The target was a TF-B3 domain-containing protein from Corchorus, possibly a single domain of a longer chain. The site lay across several β-strands and adjoining loops, including both ends of the sequence.

Target sequence: MALCSKIIEHDDTGRYLTINQIYTEPFPSAAASGKLRVEDNNGIVWILSYRVKSGGTRVFSGDWPRFVQNYKVKAGNTIVIGMNGTGSTDHKIEVM

Starting antibody Fv: VH: EVQLQQSGPELVKPGASVKISCKASGYDIRKYVMHWVKQSHGKSLEWVGYTFLLMGLKGYNQKFKSKATLTLDNSSRTAYMELRSLTSEDSAVYYCVRKDIRNDKFPWDYWGQGTTLTVSS VL: DIKMTQSPSSMYASLGERVTITCKASQGIGLALSWFQQKPGKSPKTLIYRASNLNDGVPSRFSGSGSGQDYSLTISSLEYEDMGIYYCLQFYKEPLTFGAGTKLELK

A model of the two together, with the target as the first chain:
């Protein structure tokens, strides 16, 4: 099941990806901060640090700028992060 | 026009397998989640599982994990549910259902017409 | 598994009546709830997603509300075409689970 889905804005193409609560399914965990191991379709694992701000907004960092550079993520693309049921990591990430 | 066209009614014997298809048109099936739902006795609804081809994800209701196999073939734009070792308990109407995952819509927005499976001795 | 207790199991109502159907989840589900309508002989149809958002093409007399464990579907003024079975579904946690349904019949 998808955890987060967002249409990328210009401000998301830098250091931080910001996802308001309206873009997410409820997370299984309500942790205020943590790390996600996300695997893309090429088998590359990215470590996204995240923090939940007051109001439920999630801010992702860590490998995010490297992911943006590697896949040339631009405003208008859609990012999806979901539960990985079959891989060696807990989560998957994809740019649409 | 978005449509989900399911395969026709199936009458099968206990112990057999069946493969129900759901052909999608009018959209890119890789970019949407496809759910499967079982309806027993014209009322009871149960979630079977889902596929999401873009991310290579699948999920199963544990109740159906040994019963059902969900696949999706992008080239034919068709989702499949295979049910094996059929018993009378598997007699039901089965639906495929599309779910939008984009940030402004999360609904199960299009349902297939249903496939009636009858398992009889 | 999250149990969805839907009430009532069936009801009779008159045209123009305000109708309310409820679902109670066995734990908080964070607005991850949808409502469906199934008319006789037809596939289910999505009415409401994320507890309160009206799906495209659904008449404005339908509304959804609730939070935490407690959710409601309301029909502000019942019309003849509203007869059928109504279901809630939680999508907060796998396995996804439905309420048992509410059969709505004309009085």
């Amino acid at each position: 099941m998808a955890l987060c889905s967002k249409i990328i804005e210009h401000d998301d193409t830098g250091r931080y990806l910001t996802i308001n609560q309206i873009y997410t399914e409820p997370f299984p965990s309500a942790a205020a901060s943590g790390k996600l191991r996300v695997e893309d379709n090429n088998g590359i694992v990215w470590i996204l640090s995240y923090r939940v701000k007051s109001g439920g907004t999630r801010v992702f960092s860590g490998d995010w700028p490297r992911f943006v550079q590697n896949y040339k993520v631009k405003a208008g693309n859609t990012i999806v992060i979901g539960m990985n049921g079959t891989g060696s990591t807990d989560h998957k990430i994809e740019v649409m | 026009e978005v449509q989900l066209q399911q395969s026709g009614p199936e009458l099968v014997k206990p112990g057999a397998s069946v493969k129900i298809s759901c052909k999608a048109s009018g959209y890119d099936i890789r970019k949407y989640v496809m759910h499967w739902v079982k309806q027993s006795h014209g009322k009871s609804l149960e979630w079977v599982g889902y596929t999401f081809l873009l991310m290579g994800l699948k999920g199963y209701n544990q109740k159906f994990k040994s019963k059902a196999t969900l696949t999706l073939d992008n080239s034919s734009r068709t989702a499949y549910m295979e049910l094996r070792s059929l018993t009378s308990e598997d007699s039901a109407v089965y639906y495929c259902v599309r779910k939008d995952i984009r940030n402004d819509k999360f609904p199960w927005d299009y349902w297939g017409q249903g496939t009636t499976l009858t398992v009889s001795s | 598994d999250i149990k969805m207790t839907q009430s009532p199991s069936s009801m009779y109502a008159s045209l123009g009546e305000r109708v309310t159907i409820t679902c109670k989840a066995s734990q908080g589900i964070g607005l991850a709830l949808s409502w469906f309508q199934q008319k006789p002989g037809k596939s289910p149809k999505t009415l409401i997603y994320r507890a309160s958002n009206l799906n495209d093409g659904v008449p404005s007399r339908f509304s959804g509300s609730g939070s935490g464990q407690d959710y409601s579907l309301t029909i502000s003024s019942l019309e003849y075409e509203d007869m059928g079975i109504y279901y809630c579904l939680q999508f907060y946690k796998e396995p996804l689970t439905f309420g048992a349904g509410t059969k709505l019949e004309l009085k």

Heavy-chain (HC) and light-chain (LC) residues are numbered sequentially along each chain, and residues without a prefix belong to the target. All structures and binding outcomes were computed, not measured. Each trial was built on and compared with the parent, the best design up to that point.

In trial 1, HC I101T + HC N103D was predicted to bind worse. HC I101, in CDR-H3, had lain against M96 and hydrogen-bonded to S5 through its backbone, while HC N103 only grazed S5 and Y23. The variant could not be placed reliably on the target. Threonine keeps the backbone groups, so lost hydrophobic surface or the added charge may have been responsible.

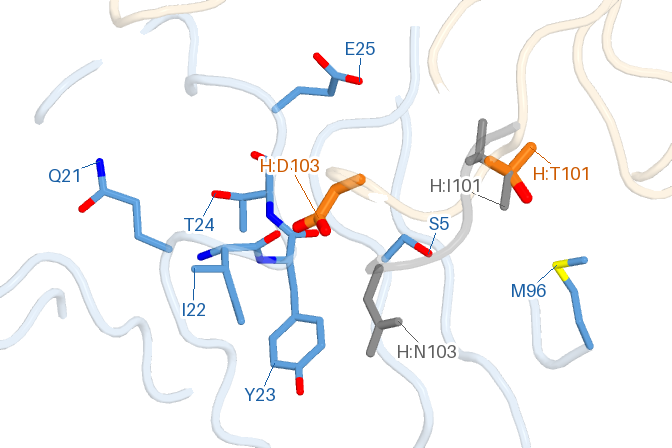
HC I101T + HC N103D near S5, Y23 and M96, overlaid on the parent's pose, with old side chains gray, new ones orange and target residues blue. Only one of the repeated predictions is pictured each time, with dashes for its possible hydrogen bonds; some don't hold up in repeat predictions, and the text doesn't count them.

In trial 2, the affinity prediction for HC Y50W + HC M55R was a decline, with no dependable pose. In CDR-H2, HC Y50 had touched M1 and hydrogen-bonded to its backbone, and HC M55 had covered V80, I81, K92, I93 and E94. Tryptophan lacks the tyrosine hydroxyl, and arginine may have suited that partly hydrophobic strand surface poorly.

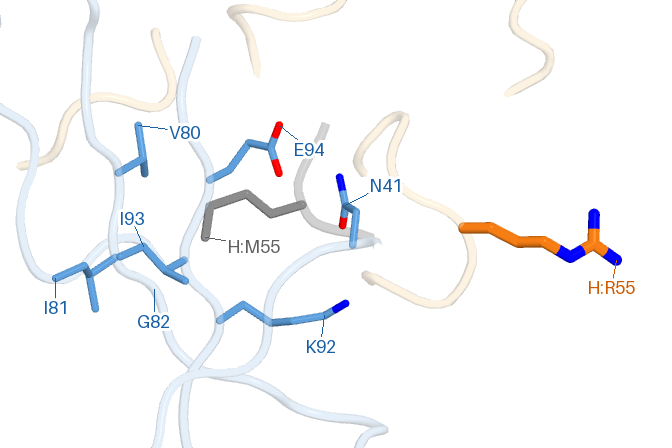
HC M55R near V80, I81, K92 and E94, overlaid on the parent's pose.

Trial 3 made HC F52M + HC K58N + HC R102N, and the modelled consequence was a loss of binding. HC F52 had only brushed V80, HC R102 had brushed S5, and HC K58 had no steady partner. Such sparse contacts did not explain why the variant's pose became uncertain.

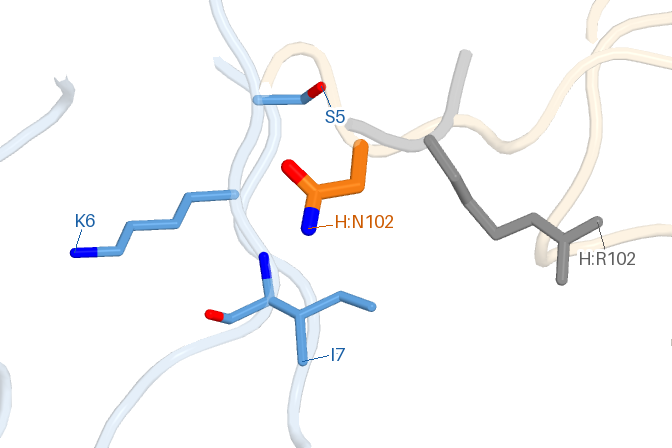
HC R102N beside S5, K6 and I7.

In trial 4, the LC E94D substitution boosted predicted affinity. The glutamate in CDR-L3 had hardly reached M1, whereas the aspartate sat against it and hydrogen-bonded to its backbone. The shorter side chain probably held the same charge in a better position for the target's N-terminus. HC L57 lost its contact with K92, but this design became the parent.

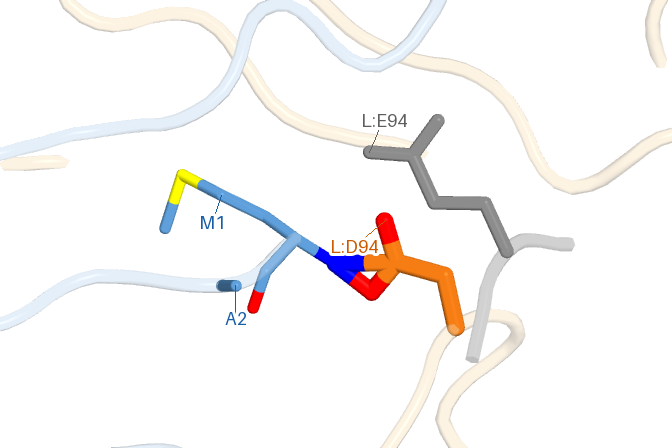
LC E94D beside M1 and A2.

Given HC L54I + HC L57A + LC D94S in trial 5, the binder was expected to bind far worse. HC L54 had touched E94 and M96 and made a backbone hydrogen bond to N41, while HC L57 had rested on G82 and N84. No credible pose emerged. Altered branching, a truncated leucine and removal of the carboxylate at M1 could each have contributed.

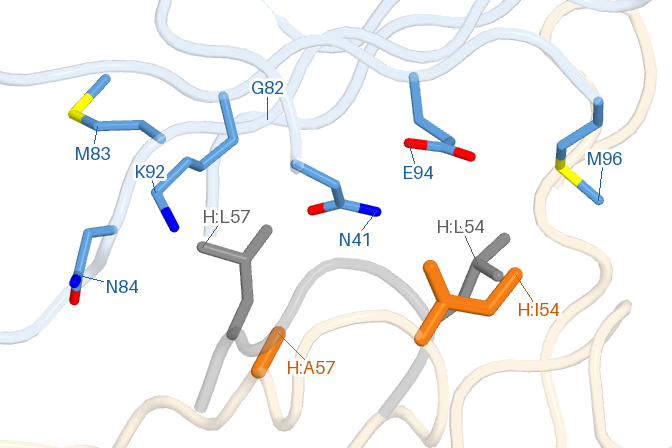
HC L54I + HC L57A near N41, G82, N84, E94 and M96, overlaid on the parent's pose.

For HC F52L + HC L57N in trial 6, predicted affinity fell steeply and the placement was unreliable. In this parent, HC F52 lay against L3, which a smaller leucine might not reach. Asparagine is close to leucine in size but polar, and may have been a poor cover for the surface at G82.

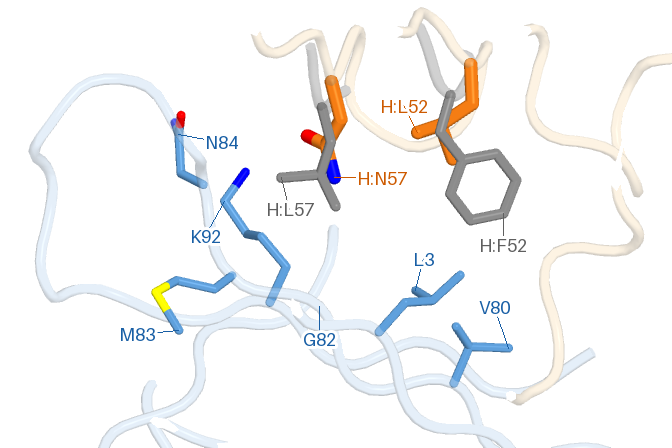
HC F52L + HC L57N near L3, V80, G82 and N84, overlaid on the parent's pose.

Trial 7 combined HC F52S + HC F106L + LC Y92L, at a large computed cost to binding. The original rings had met L3, Y23 and P26, respectively. Losing their broad surfaces together plausibly left the variant without a defined pose, although no single ring could be blamed.

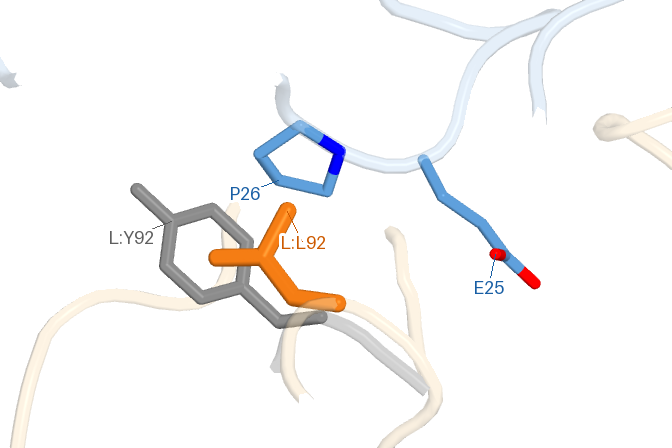
LC Y92L near E25 and P26, overlaid on the parent's pose.

In trial 8, HC Y50F + HC I101E + LC D94F severely compromised predicted affinity. HC Y50 and LC D94 had both contacted M1, and HC I101 lay against L3 and V80 in this parent. The new contacts could not be established. Glutamate would bring a charge to a hydrophobic patch, and phenylalanine could not replace the aspartate's hydrogen bond.

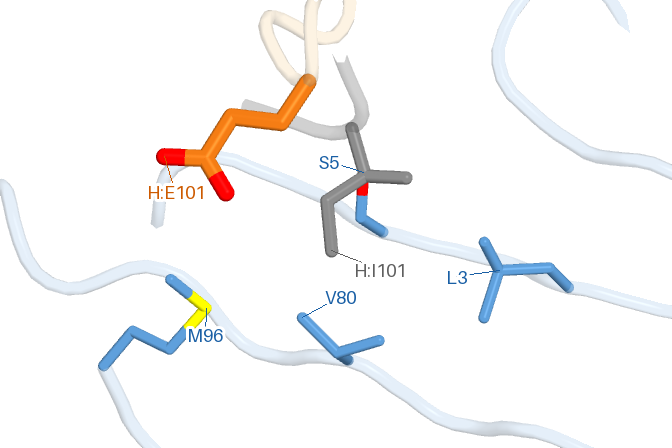
HC I101E near L3, S5, V80 and M96, overlaid on the parent's pose.

With HC Y50P + HC F106M + LC R50F in trial 9, the binder was likely to bind far worse, according to the model. HC Y50 had touched M1 and HC F106 had touched Y23. LC R50, in CDR-L2, had lain along I22 and Y23 and hydrogen-bonded to the I22 backbone. The pose was unresolved, perhaps because phenylalanine cannot donate that bond or because proline distorted CDR-H2.

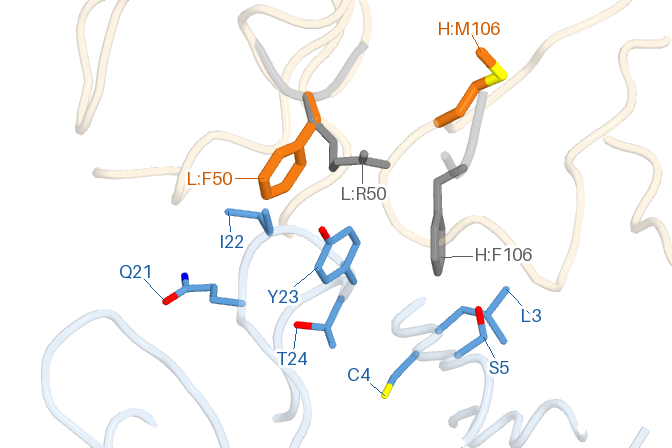
HC F106M + LC R50F near L3, I22 and Y23, overlaid on the parent's pose.

The prediction for HC V33W + HC L57A + HC D104V in trial 10 was a sharp decline in affinity, without a trustworthy pose. HC V33, in CDR-H1, had touched M1, where tryptophan may have been too bulky. Alanine would shorten the reach toward G82 and N84, and valine would replace the aspartate that had rested against Y23.

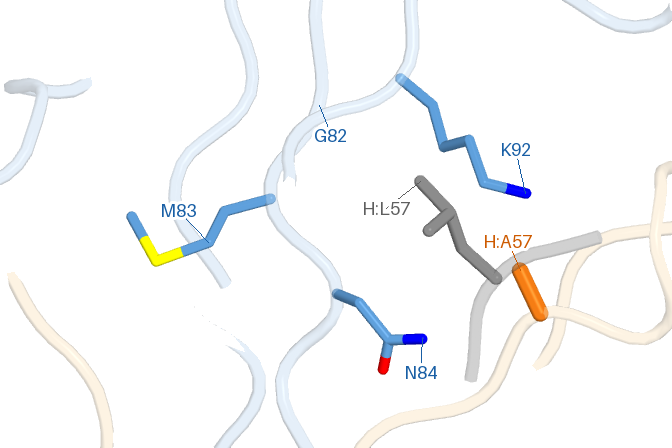
HC L57A near G82, M83, N84 and K92, overlaid on the parent's pose.

Trial 11 introduced HC Y50I + HC M55Y, and the modelled result was a large loss of binding. The pair took a ring away from M1 and put one where methionine had fitted between V80 and E94. Either shape change might account for the variant finding no clear position.

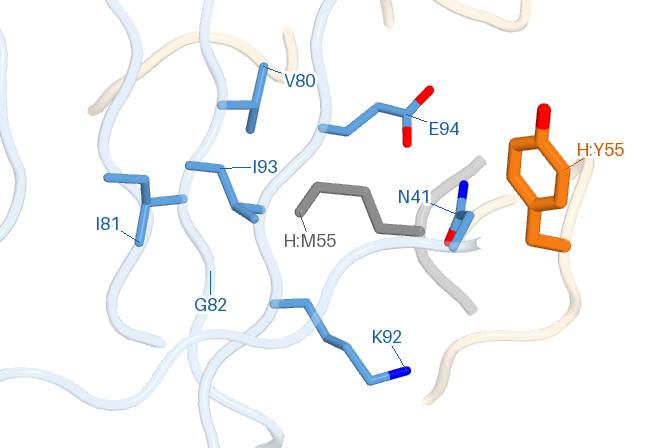
HC M55Y near V80, I81, K92 and E94, overlaid on the parent's pose.

In trial 12, HC L57N + LC D94T greatly weakened predicted affinity and left the pose in doubt. The leucine over G82 and N84 became polar, and the aspartate bonded to M1 became neutral. Both positions had been changed in earlier losing variants, but always alongside other substitutions, so their shares remained unknown.

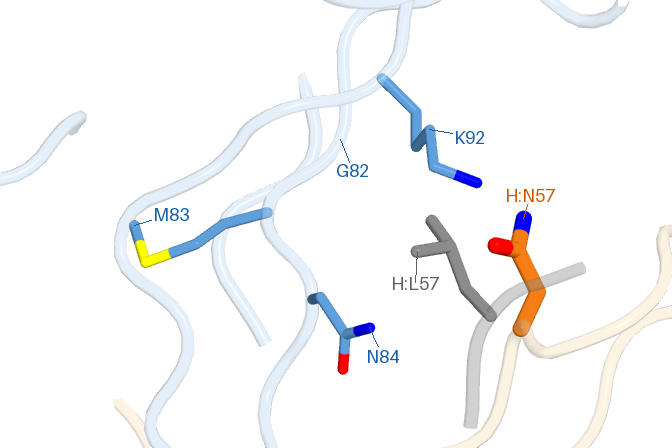
HC L57N near G82, M83, N84 and K92, overlaid on the parent's pose.

Carrying HC M55W + HC K58S + HC D104M in trial 13, the binder was predicted to bind far worse. HC K58 had only skimmed N84 and G85, so the changes over V80 and Y23 seemed likelier causes. No firm pose was available, but tryptophan, like arginine and tyrosine before it, may have been too large for the HC M55 site.

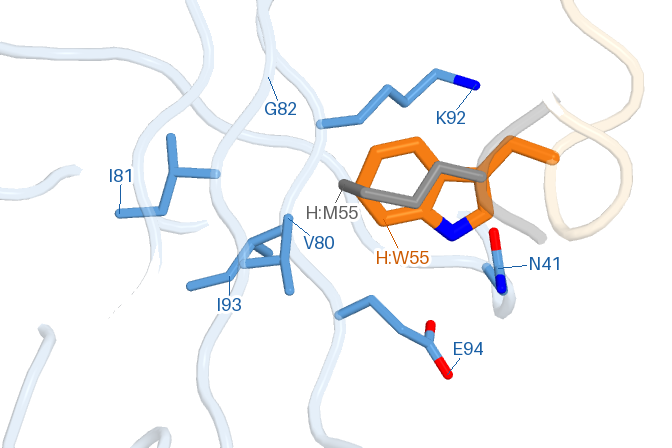
HC M55W near V80, I81, K92 and E94, overlaid on the parent's pose.

For HC L54M + HC K99M in trial 14, predicted affinity rose sharply. HC M54 kept the leucine's backbone bond to N41 and its contacts with E94 and M96. In CDR-H3, HC K99 had formed a salt bridge with E25, whereas HC M99 lay against M1. Hydrophobic enclosure of M1 may have been worth more than the ion pair, though neither substitution was tested alone. Elsewhere, HC Y50 gained contact with L3, HC I101 with S5 and HC D104 with I7, while HC K31 left M96. This design became the parent.

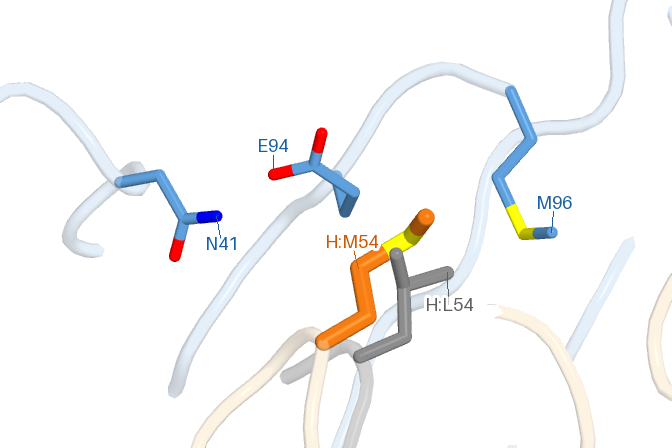
HC L54M beside N41, E94 and M96.

Trial 15 made HC M54L + HC M55L + LC Y92K, and the computed consequence was a gain in binding. The restored HC L54 kept the methionine's contacts and added V80. HC L55 covered the same strand residues as HC M55, suggesting that a medium aliphatic side chain fitted there. LC Y92 had only grazed I22, T24 and E25, whereas LC K92 lay against E25 and formed a backbone-to-backbone hydrogen bond with it. HC F52 gained L3 and V80, and HC K31 regained M96, while the contacts added elsewhere in trial 14 disappeared. The benefit could not be assigned to one substitution, and all were kept.

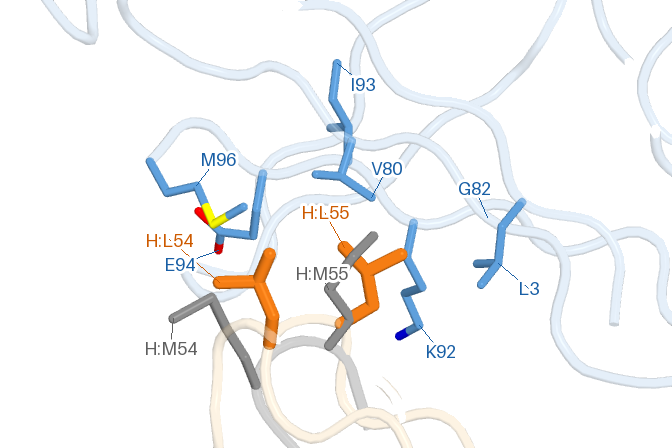
HC M54L + HC M55L near L3, V80, K92, E94 and M96.

The trial 15 design was the best overall, with a confidently modelled interface and far better predicted binding than the start. Its net changes were HC M55L + HC K99M + LC Y92K + LC E94D.

Final sequence: VH: EVQLQQSGPELVKPGASVKISCKASGYDIRKYVMHWVKQSHGKSLEWVGYTFLLLGLKGYNQKFKSKATLTLDNSSRTAYMELRSLTSEDSAVYYCVRMDIRNDKFPWDYWGQGTTLTVSS VL: DIKMTQSPSSMYASLGERVTITCKASQGIGLALSWFQQKPGKSPKTLIYRASNLNDGVPSRFSGSGSGQDYSLTISSLEYEDMGIYYCLQFKKDPLTFGAGTKLELK

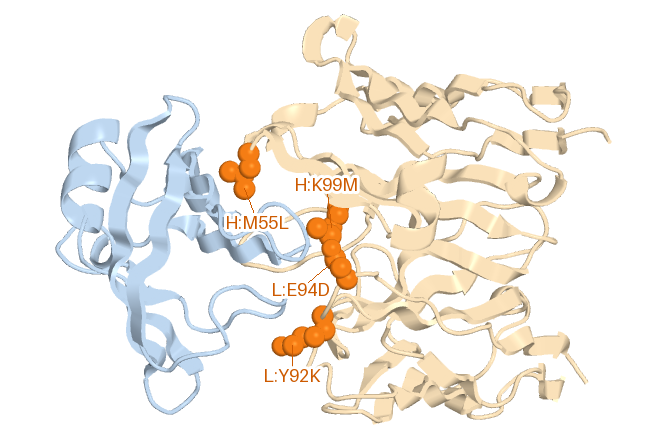
The final complex, with the target pale blue, the binder pale orange and side chains that differ from the start as orange spheres.

Overall, the predictions favored surrounding M1 with HC H35, HC Y50 and a hydrophobic HC M99, while a short acidic LC D94 bonded to its backbone. On the strand surface spanning V80, G82, K92 and E94, they favored medium aliphatic side chains: leucine or methionine at HC 54 and HC 55, and leucine at HC 57. Aromatic HC F52 and HC F106 covered L3. HC I101, HC N103 and HC D104 hydrogen-bonded to S5 through their backbones, LC R50 bonded to Y23, and LC K92 paired with the E25 backbone. A salt bridge from HC 99 to E25 appeared dispensable.

The predictions argued against large or charged residues at HC 55, small or polar ones at HC 57, polar ones at HC 101, neutral ones at LC 94, and loss of the HC Y50, HC F52 or HC F106 rings. These cautions came from combined substitutions without reliable poses, so only the preference for aspartate over glutamate at LC 94 rested on an isolated change.